User: A loop phenylalanine stands out at one end of this site on 5-hydroxyisourate hydrolase, beyond a patch of leucines. What suits a minibinder here?

The target: MDEQTAERSHITTHILDTGTGRPASGVKATLEANSASGWQEIGSQITDADGRIKHLGPTQVEIGRYRISFETGDYFGKQGTETFFPAVSIEFYVSDVAEHYHVPLLISPFAYSTYRGS

The starting binder: HLSEAERERERRKRELRRLARRMAAIEAAGLRSPAARRRHVRLHERFARTFRALAEEMEAGGEEDVDDFWVNNLFPQ

Co-folded model of the target and the binder:
Amino acid sequence: MDEQTAERSHITTHILDTGTGRPASGVKATLEANSASGWQEIGSQITDADGRIKHLGPTQVEIGRYRISFETGDYFGKQGTETFFPAVSIEFYVSDVAEHYHVPLLISPFAYSTYRGS
Amino acid sequence: HLSEAERERERRKRELRRLARRMAAIEAAGLRSPAARRRHVRLHERFARTFRALAEEMEAGGEEDVDDFWVNNLFPQ
Repeated sequence: MDEQTAERSHITTHILDTGTGRPASGVKATLEANSASGWQEIGSQITDADGRIKHLGPTQVEIGRYRISFETGDYFGKQGTETFFPAVSIEFYVSDVAEHYHVPLLISPFAYSTYRGS
Repeated sequence: HLSEAERERERRKRELRRLARRMAAIEAAGLRSPAARRRHVRLHERFARTFRALAEEMEAGGEEDVDDFWVNNLFPQ
């Protein structure tokens, strides 16, 4: 249930193309929550011109395991750039629902990095 | 007149720009050889470490959000 603003989800991401040093715009990302029956999609969006997704799923999630899958292969394919990765999936815990969860992704054709951001 | 912390952040920003330019040059020459791929991967790893260090410094200093820095400052138009 949205509490304060329709603009911010509980989980957000930001994608940087390290080879260009610019935001990775146009990357589709899908957020899933783990349940007894498997992974359930709870949000899907495309990064904006700033490489951000501010509305990736609900404004409040429960404690649990989550996964964001990024369609990075399509992103590089549109640029004519060969990549080792058809996609990147990052699984993480939400262990305190009072905290915000920002999951940035730094991508290049043959490597990527992630960390828990602020 | 910049403080010591501000000078350190500017040094890290310059390093990030330099690393991105080097990575872009390797990409433009082609990523077919294993040597080119290994060099590109090592530059990515250095970029990621430097970026994380900058993010931590900016959060500790209360300056701008590093994500806003990325959009607004790393590569001018």

Expert: The binder's second helix lies across that patch, flanked by the first and third. Each step mutates the parent, the best binder so far. All structures and outcomes here are computed, and only experiments could confirm them.

User: What does His40Asn do?

Expert: Predicted affinity is about level, so the parent stays. In the second helix, histidine only grazes target Ser108 and Pro109. Asparagine hydrogen-bonds to the target's Phe110 backbone, but binder His44 loses its bond to target Thr18, perhaps offsetting the gain.

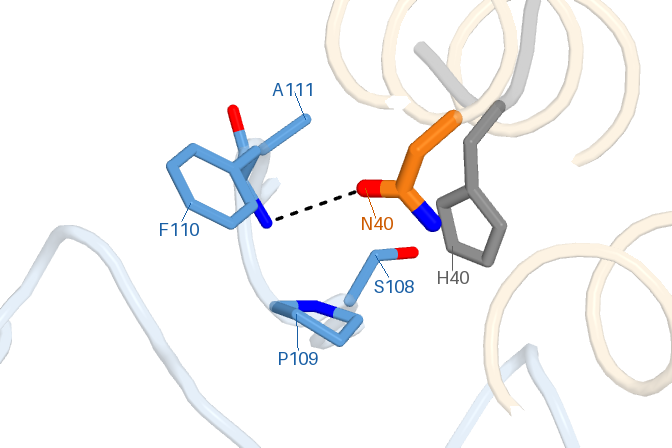
His40Asn, old side chain gray and new orange, with target Ser108, Pro109 and Phe110 in blue. The close-ups each come from a single predicted structure, whose polar contacts are dashed; only those that persist from model to model count as bonds in the text.

User: And Ala20Leu+Asp68Leu?

Expert: The pair is predicted to bind worse. Leu20, in the binder's first helix, reaches target Thr18 and Gly21, but Leu68, in the third, gives up a salt bridge to target Arg52. The lost charge may outweigh the added packing.

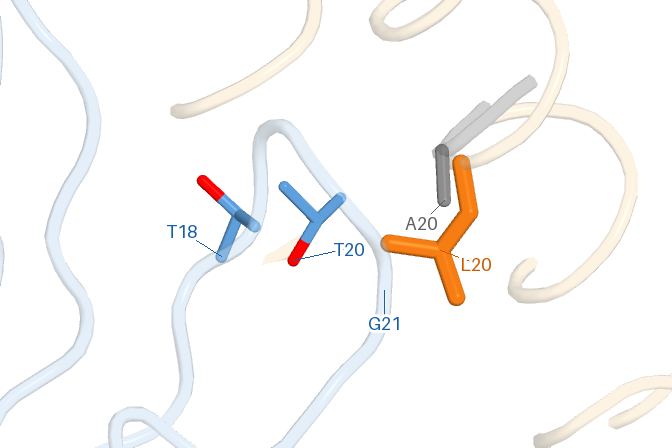
Ala20Leu beside target Thr18, Thr20 and Gly21.

User: How about Leu31Pro+Arg52Leu, at the binder's own Arg52?

Expert: Predicted affinity falls. Binder position 52 still meets target Tyr115, while the loop proline loses leucine's contact with target Pro109 and Phe110. Neither mutation can be blamed alone.

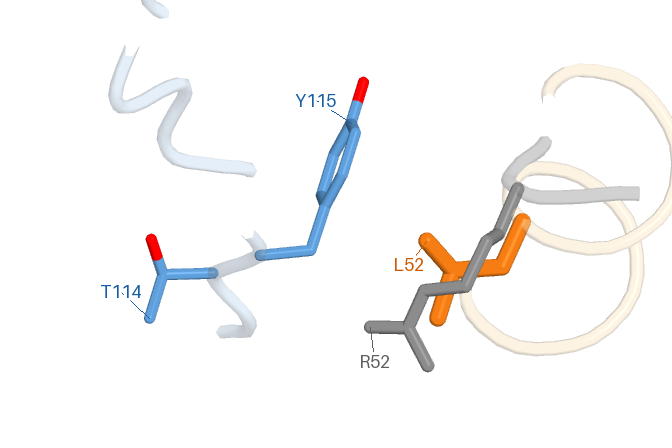
Binder Arg52Leu beside target Thr114 and Tyr115.

User: What about Arg37Ala+Asp68Glu?

Expert: It comes out far behind in the prediction, with no reliable placement of the binder. Arg37, in the binder's second helix, normally pairs with target Glu82 and rests against Phe110. Alanine lacks that charge and reach, though the longer acid at 68 may also matter.

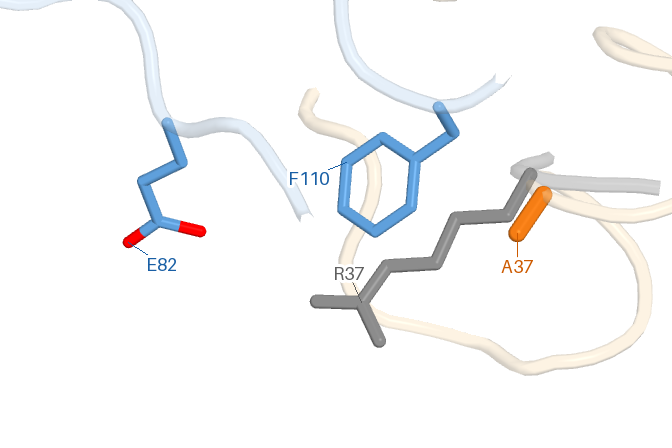
Arg37Ala with target Glu82 and Phe110.

User: What happens with Phe47Tyr?

Expert: Predicted binding is essentially unchanged, and the parent stays. Either ring lies against target Leu16 and Thr18, so the hydroxyl seems merely tolerated.

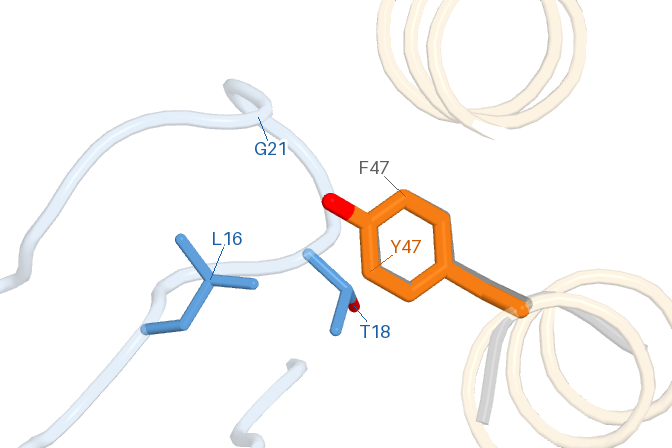
Phe47Tyr beside target Leu16 and Thr18.

User: And His44Phe+Glu59Arg?

Expert: This is expected to reduce affinity. Binder His44 hydrogen-bonds to target Thr18, Ser108 and Ser113, and phenylalanine fills the same space without those bonds. Further along the helix, Arg59 loses glutamate's bond to target Ser118, so both mutations may cost something.

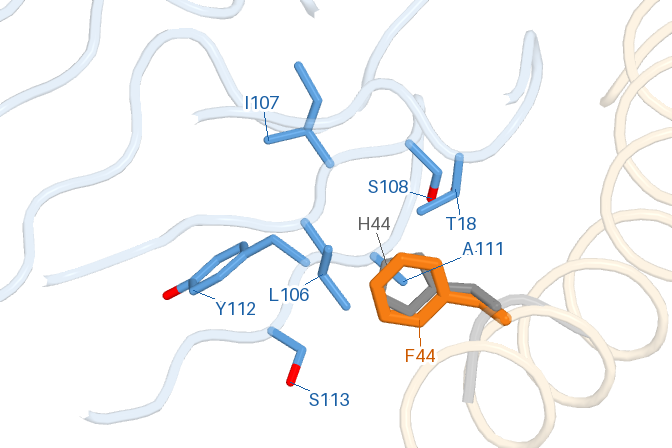
His44Phe among target Thr18, Leu106, Ser108 and Ser113.

User: How does Met23Leu+Trp70Phe fare?

Expert: Predicted affinity rises, making this the parent. Binder Leu23 keeps methionine's contact with target Thr18. At 70, tryptophan touches target His14 and Leu16, whereas phenylalanine settles against Leu16, Gly21, Arg22 and Pro23. The smaller ring may fit better, though the credit belongs to the pair.

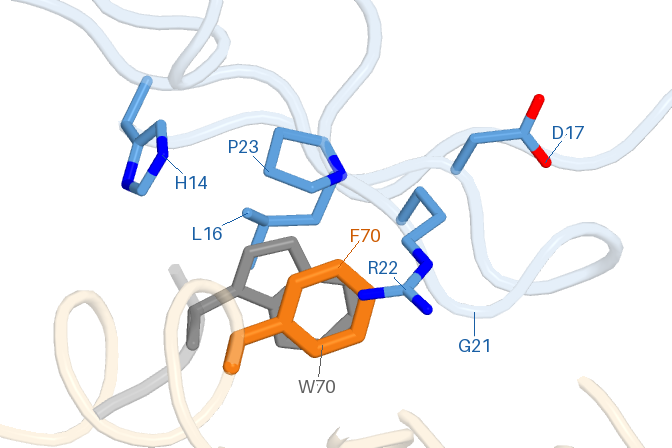
Trp70Phe with target His14, Leu16 and Gly21 through Pro23.

User: What about Arg37Trp+His44Asn?

Expert: It is predicted to weaken binding sharply, leaving the binder's position uncertain. Tryptophan cannot replace the salt bridge to target Glu82, and asparagine may be too small for histidine's place by target Leu106 and Tyr112.

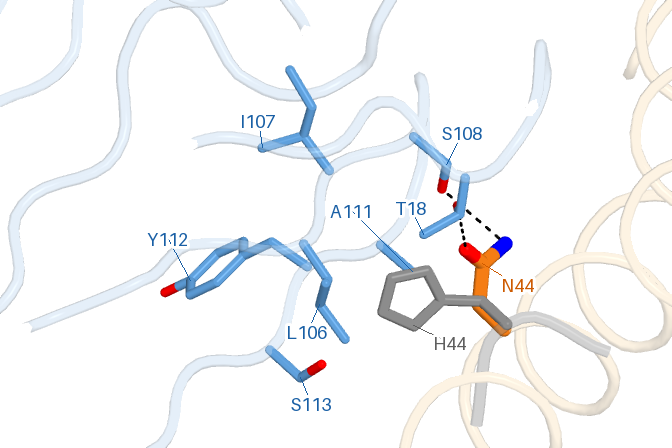
His44Asn with target Leu106, Ser108, Tyr112 and Ser113.

User: And His44Phe+Phe70Trp?

Expert: Predicted affinity falls steeply. Binder position 44 again loses its bonds to target Ser108 and Ser113, and tryptophan keeps only target Leu16 among phenylalanine's partners. Larger rings apparently replace neither polar bonds nor close fit.

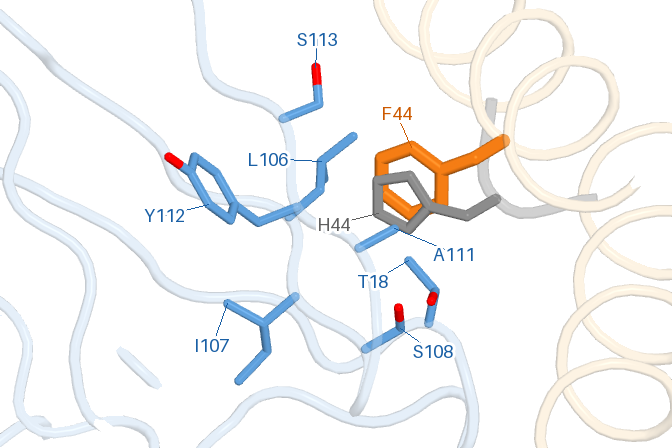
His44Phe with target Ser108, Ala111 and Ser113.

User: What does Val71Ser+Leu74Thr do?

Expert: It comes out behind in the prediction. Near the binder's tail, serine trades valine's contact with target Asp50 for a hydrogen bond to target Arg52, and threonine meets target Arg22 instead of Gly21. Binder Phe70 loses target Arg22, and binder Asp67 its bond to target His14, suggesting that the neighbors are unsettled.

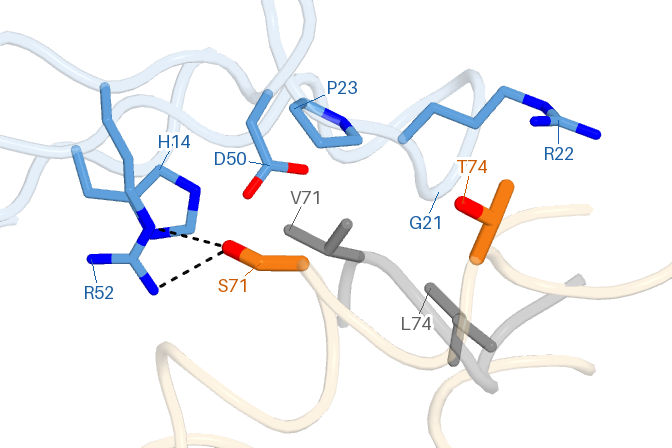
Val71Ser+Leu74Thr with target Gly21, Arg22, Asp50 and Arg52.

User: How about Leu31Gln+Asp67Glu?

Expert: This is expected to enhance affinity and becomes the parent. In the third helix, glutamate keeps aspartate's hydrogen bonds to target His14 and His102 and adds a salt bridge to target Arg52, plausibly through longer reach. Binder Gln31 lets go of target Pro109 and Phe110, so that contact seems dispensable here. Binder His44 also regains its bond to target Thr18.

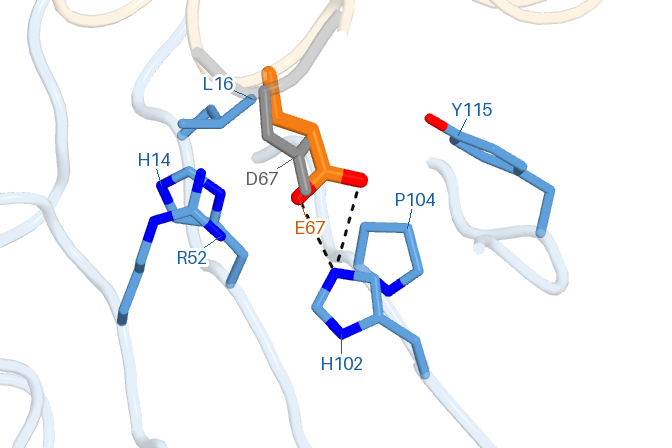
Asp67Glu with target His14, Arg52 and His102.

User: And Asp68Tyr+Phe75Glu?

Expert: The pair is predicted to bind much worse. The binder loses Asp68's salt bridge to target Arg52 and Phe75's packing against target Gly21 and Arg22. Neither replacement finds a lasting partner.

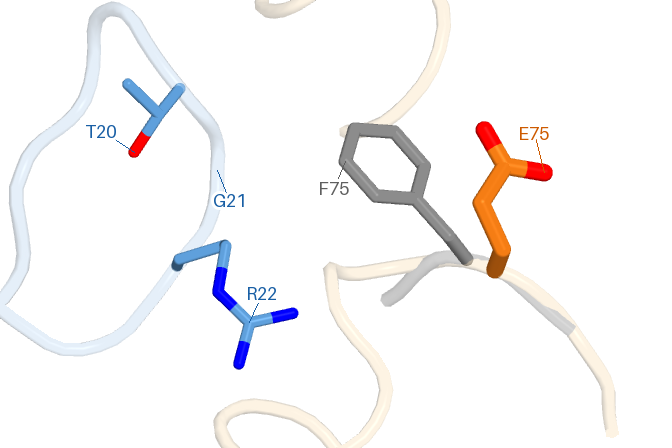
Phe75Glu near target Gly21 and Arg22.

User: What happens with Phe51Tyr+Phe70His?

Expert: Predicted affinity falls a long way. Binder Tyr51 keeps target Leu16 and Leu106 but loses Tyr115, while binder His70 retains only target Leu16. More polar rings probably suit this greasy patch poorly.

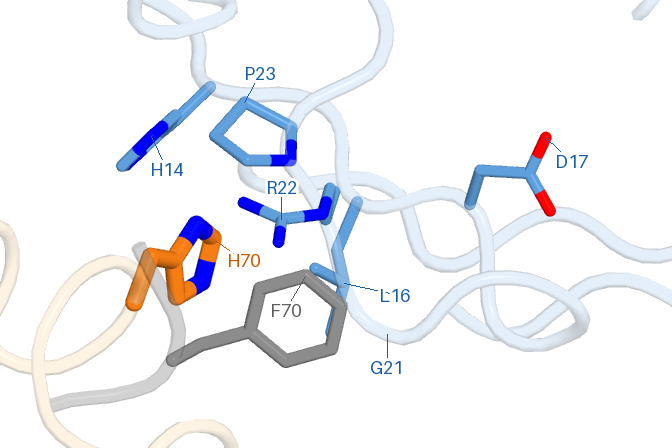
Phe70His with target Leu16 and Gly21 through Pro23.

User: What about Val41Tyr+Asp65Trp?

Expert: This is expected to reduce affinity greatly, and no dependable binding arrangement emerges. Binder Val41 fits against target Phe110 and Ala111, while Asp65, in a binder loop, only brushes target Arg52. Crowding by the larger residues is possible, but no contacts establish it.

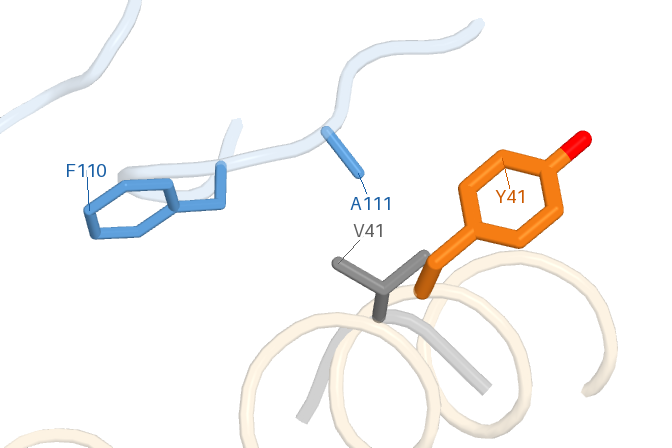
Val41Tyr with target Phe110 and Ala111.

User: And Glu67Lys+Phe70Arg?

Expert: It lands far behind in the prediction, without a trustworthy placement. Lysine would put positive charge near target Arg52, and arginine would replace the ring covering target Leu16 and Pro23. Both plausibly hurt.

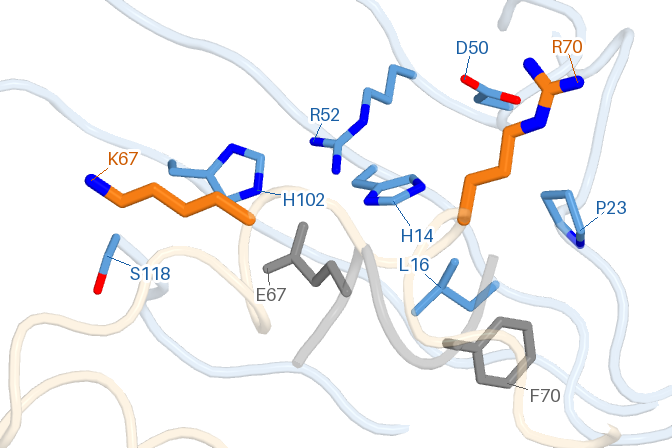
Glu67Lys+Phe70Arg laid onto the parent's pose, with target His14, Leu16, Pro23 and Arg52.

User: What does His40Asn do on the current parent?

Expert: It is predicted to strengthen binding and is carried forward. Where histidine skims the surface, asparagine hydrogen-bonds to target Ser108 and the Phe110 backbone. Unlike in the earlier step, the Ser108 bond forms and binder His44 keeps its bond to target Thr18, which may explain the difference.

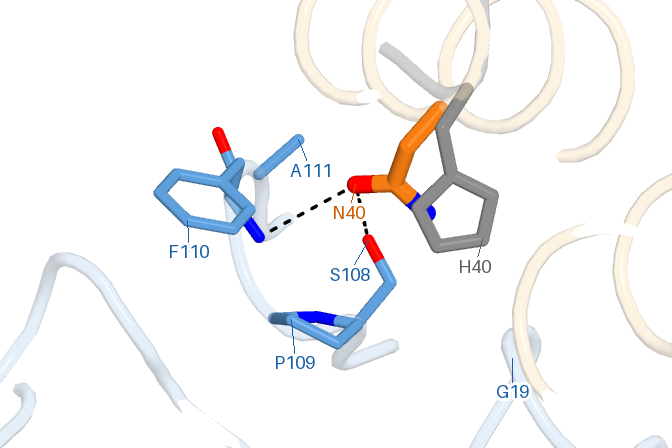
His40Asn beside target Ser108, Pro109 and Phe110.

User: How does Phe51Trp fare?

Expert: It is predicted to bind far worse. Tryptophan keeps target Leu16, Leu106 and Tyr115, even adding a hydrogen bond to Tyr115. However, binder His44 and Val71 lose packing against target Thr18 and Pro23 respectively, so the extra bulk may disturb the wider fit.

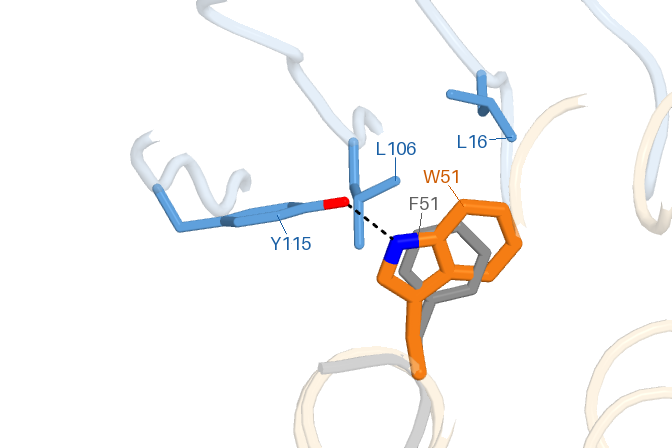
Phe51Trp with target Leu16, Leu106 and Tyr115.

User: And Glu27Lys+Phe70Trp?

Expert: Predicted affinity falls sharply. In the first helix, lysine loses glutamate's contact with target Gly19 and bonds to target Gln79 instead of Thr81. Tryptophan gains target Thr18, but both it and binder Leu74 lose target Gly21. These shifts do not clearly explain so large a drop.

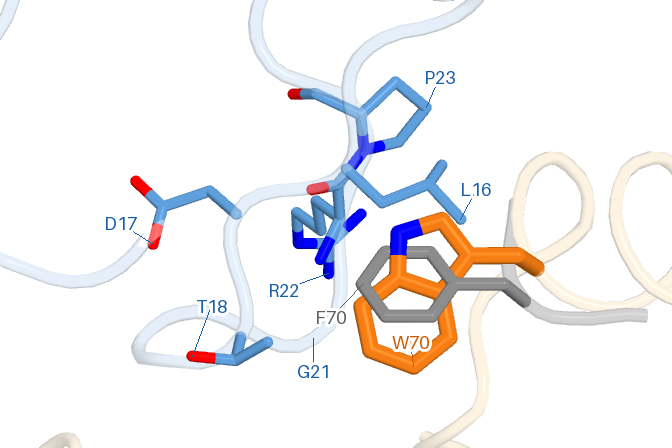
Phe70Trp with target Leu16, Thr18 and Gly21 through Pro23.

User: Which design is best overall?

Expert: Met23Leu+Leu31Gln+His40Asn+Asp67Glu+Trp70Phe, which comes out far ahead of the start in the prediction, with a confidently modelled interface.

Its sequence: HLSEAERERERRKRELRRLARRLAAIEAAGQRSPAARRRNVRLHERFARTFRALAEEMEAGGEEDVEDFFVNNLFPQ

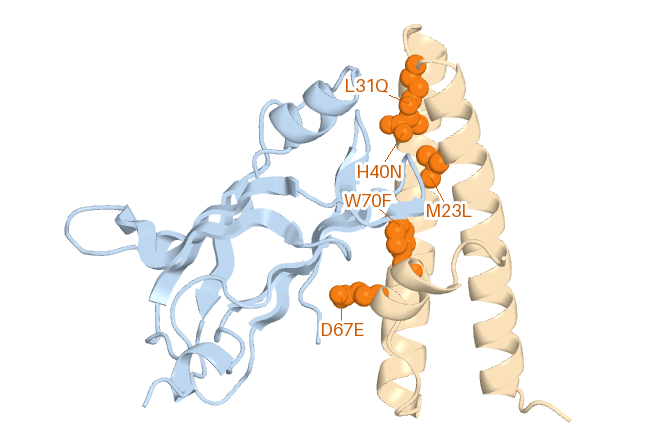
The final complex, target pale blue and binder pale orange, with side chains that differ from the start as orange spheres.

User: So what does this target want from a binder?

Expert: The predictions favor phenylalanines at binder positions 51 and 70, around target Leu16, and accept phenylalanine or tyrosine at 47. They favor hydrogen-bonding side chains near target Ser108: binder His44, which also reaches target Thr18 and Ser113, and, in the right background, binder Asn40. At the edges they prefer complementary charge, with binder Arg37 facing target Glu82, and binder Glu67 and Asp68 facing target Arg52.

On the binder, they disfavor tryptophan at 51. Paired mutations argue, less directly, against larger or more polar residues at 70, replacing His44, adding bulk at 41, removing those edge charges, and making positions 71, 74 and 75 polar.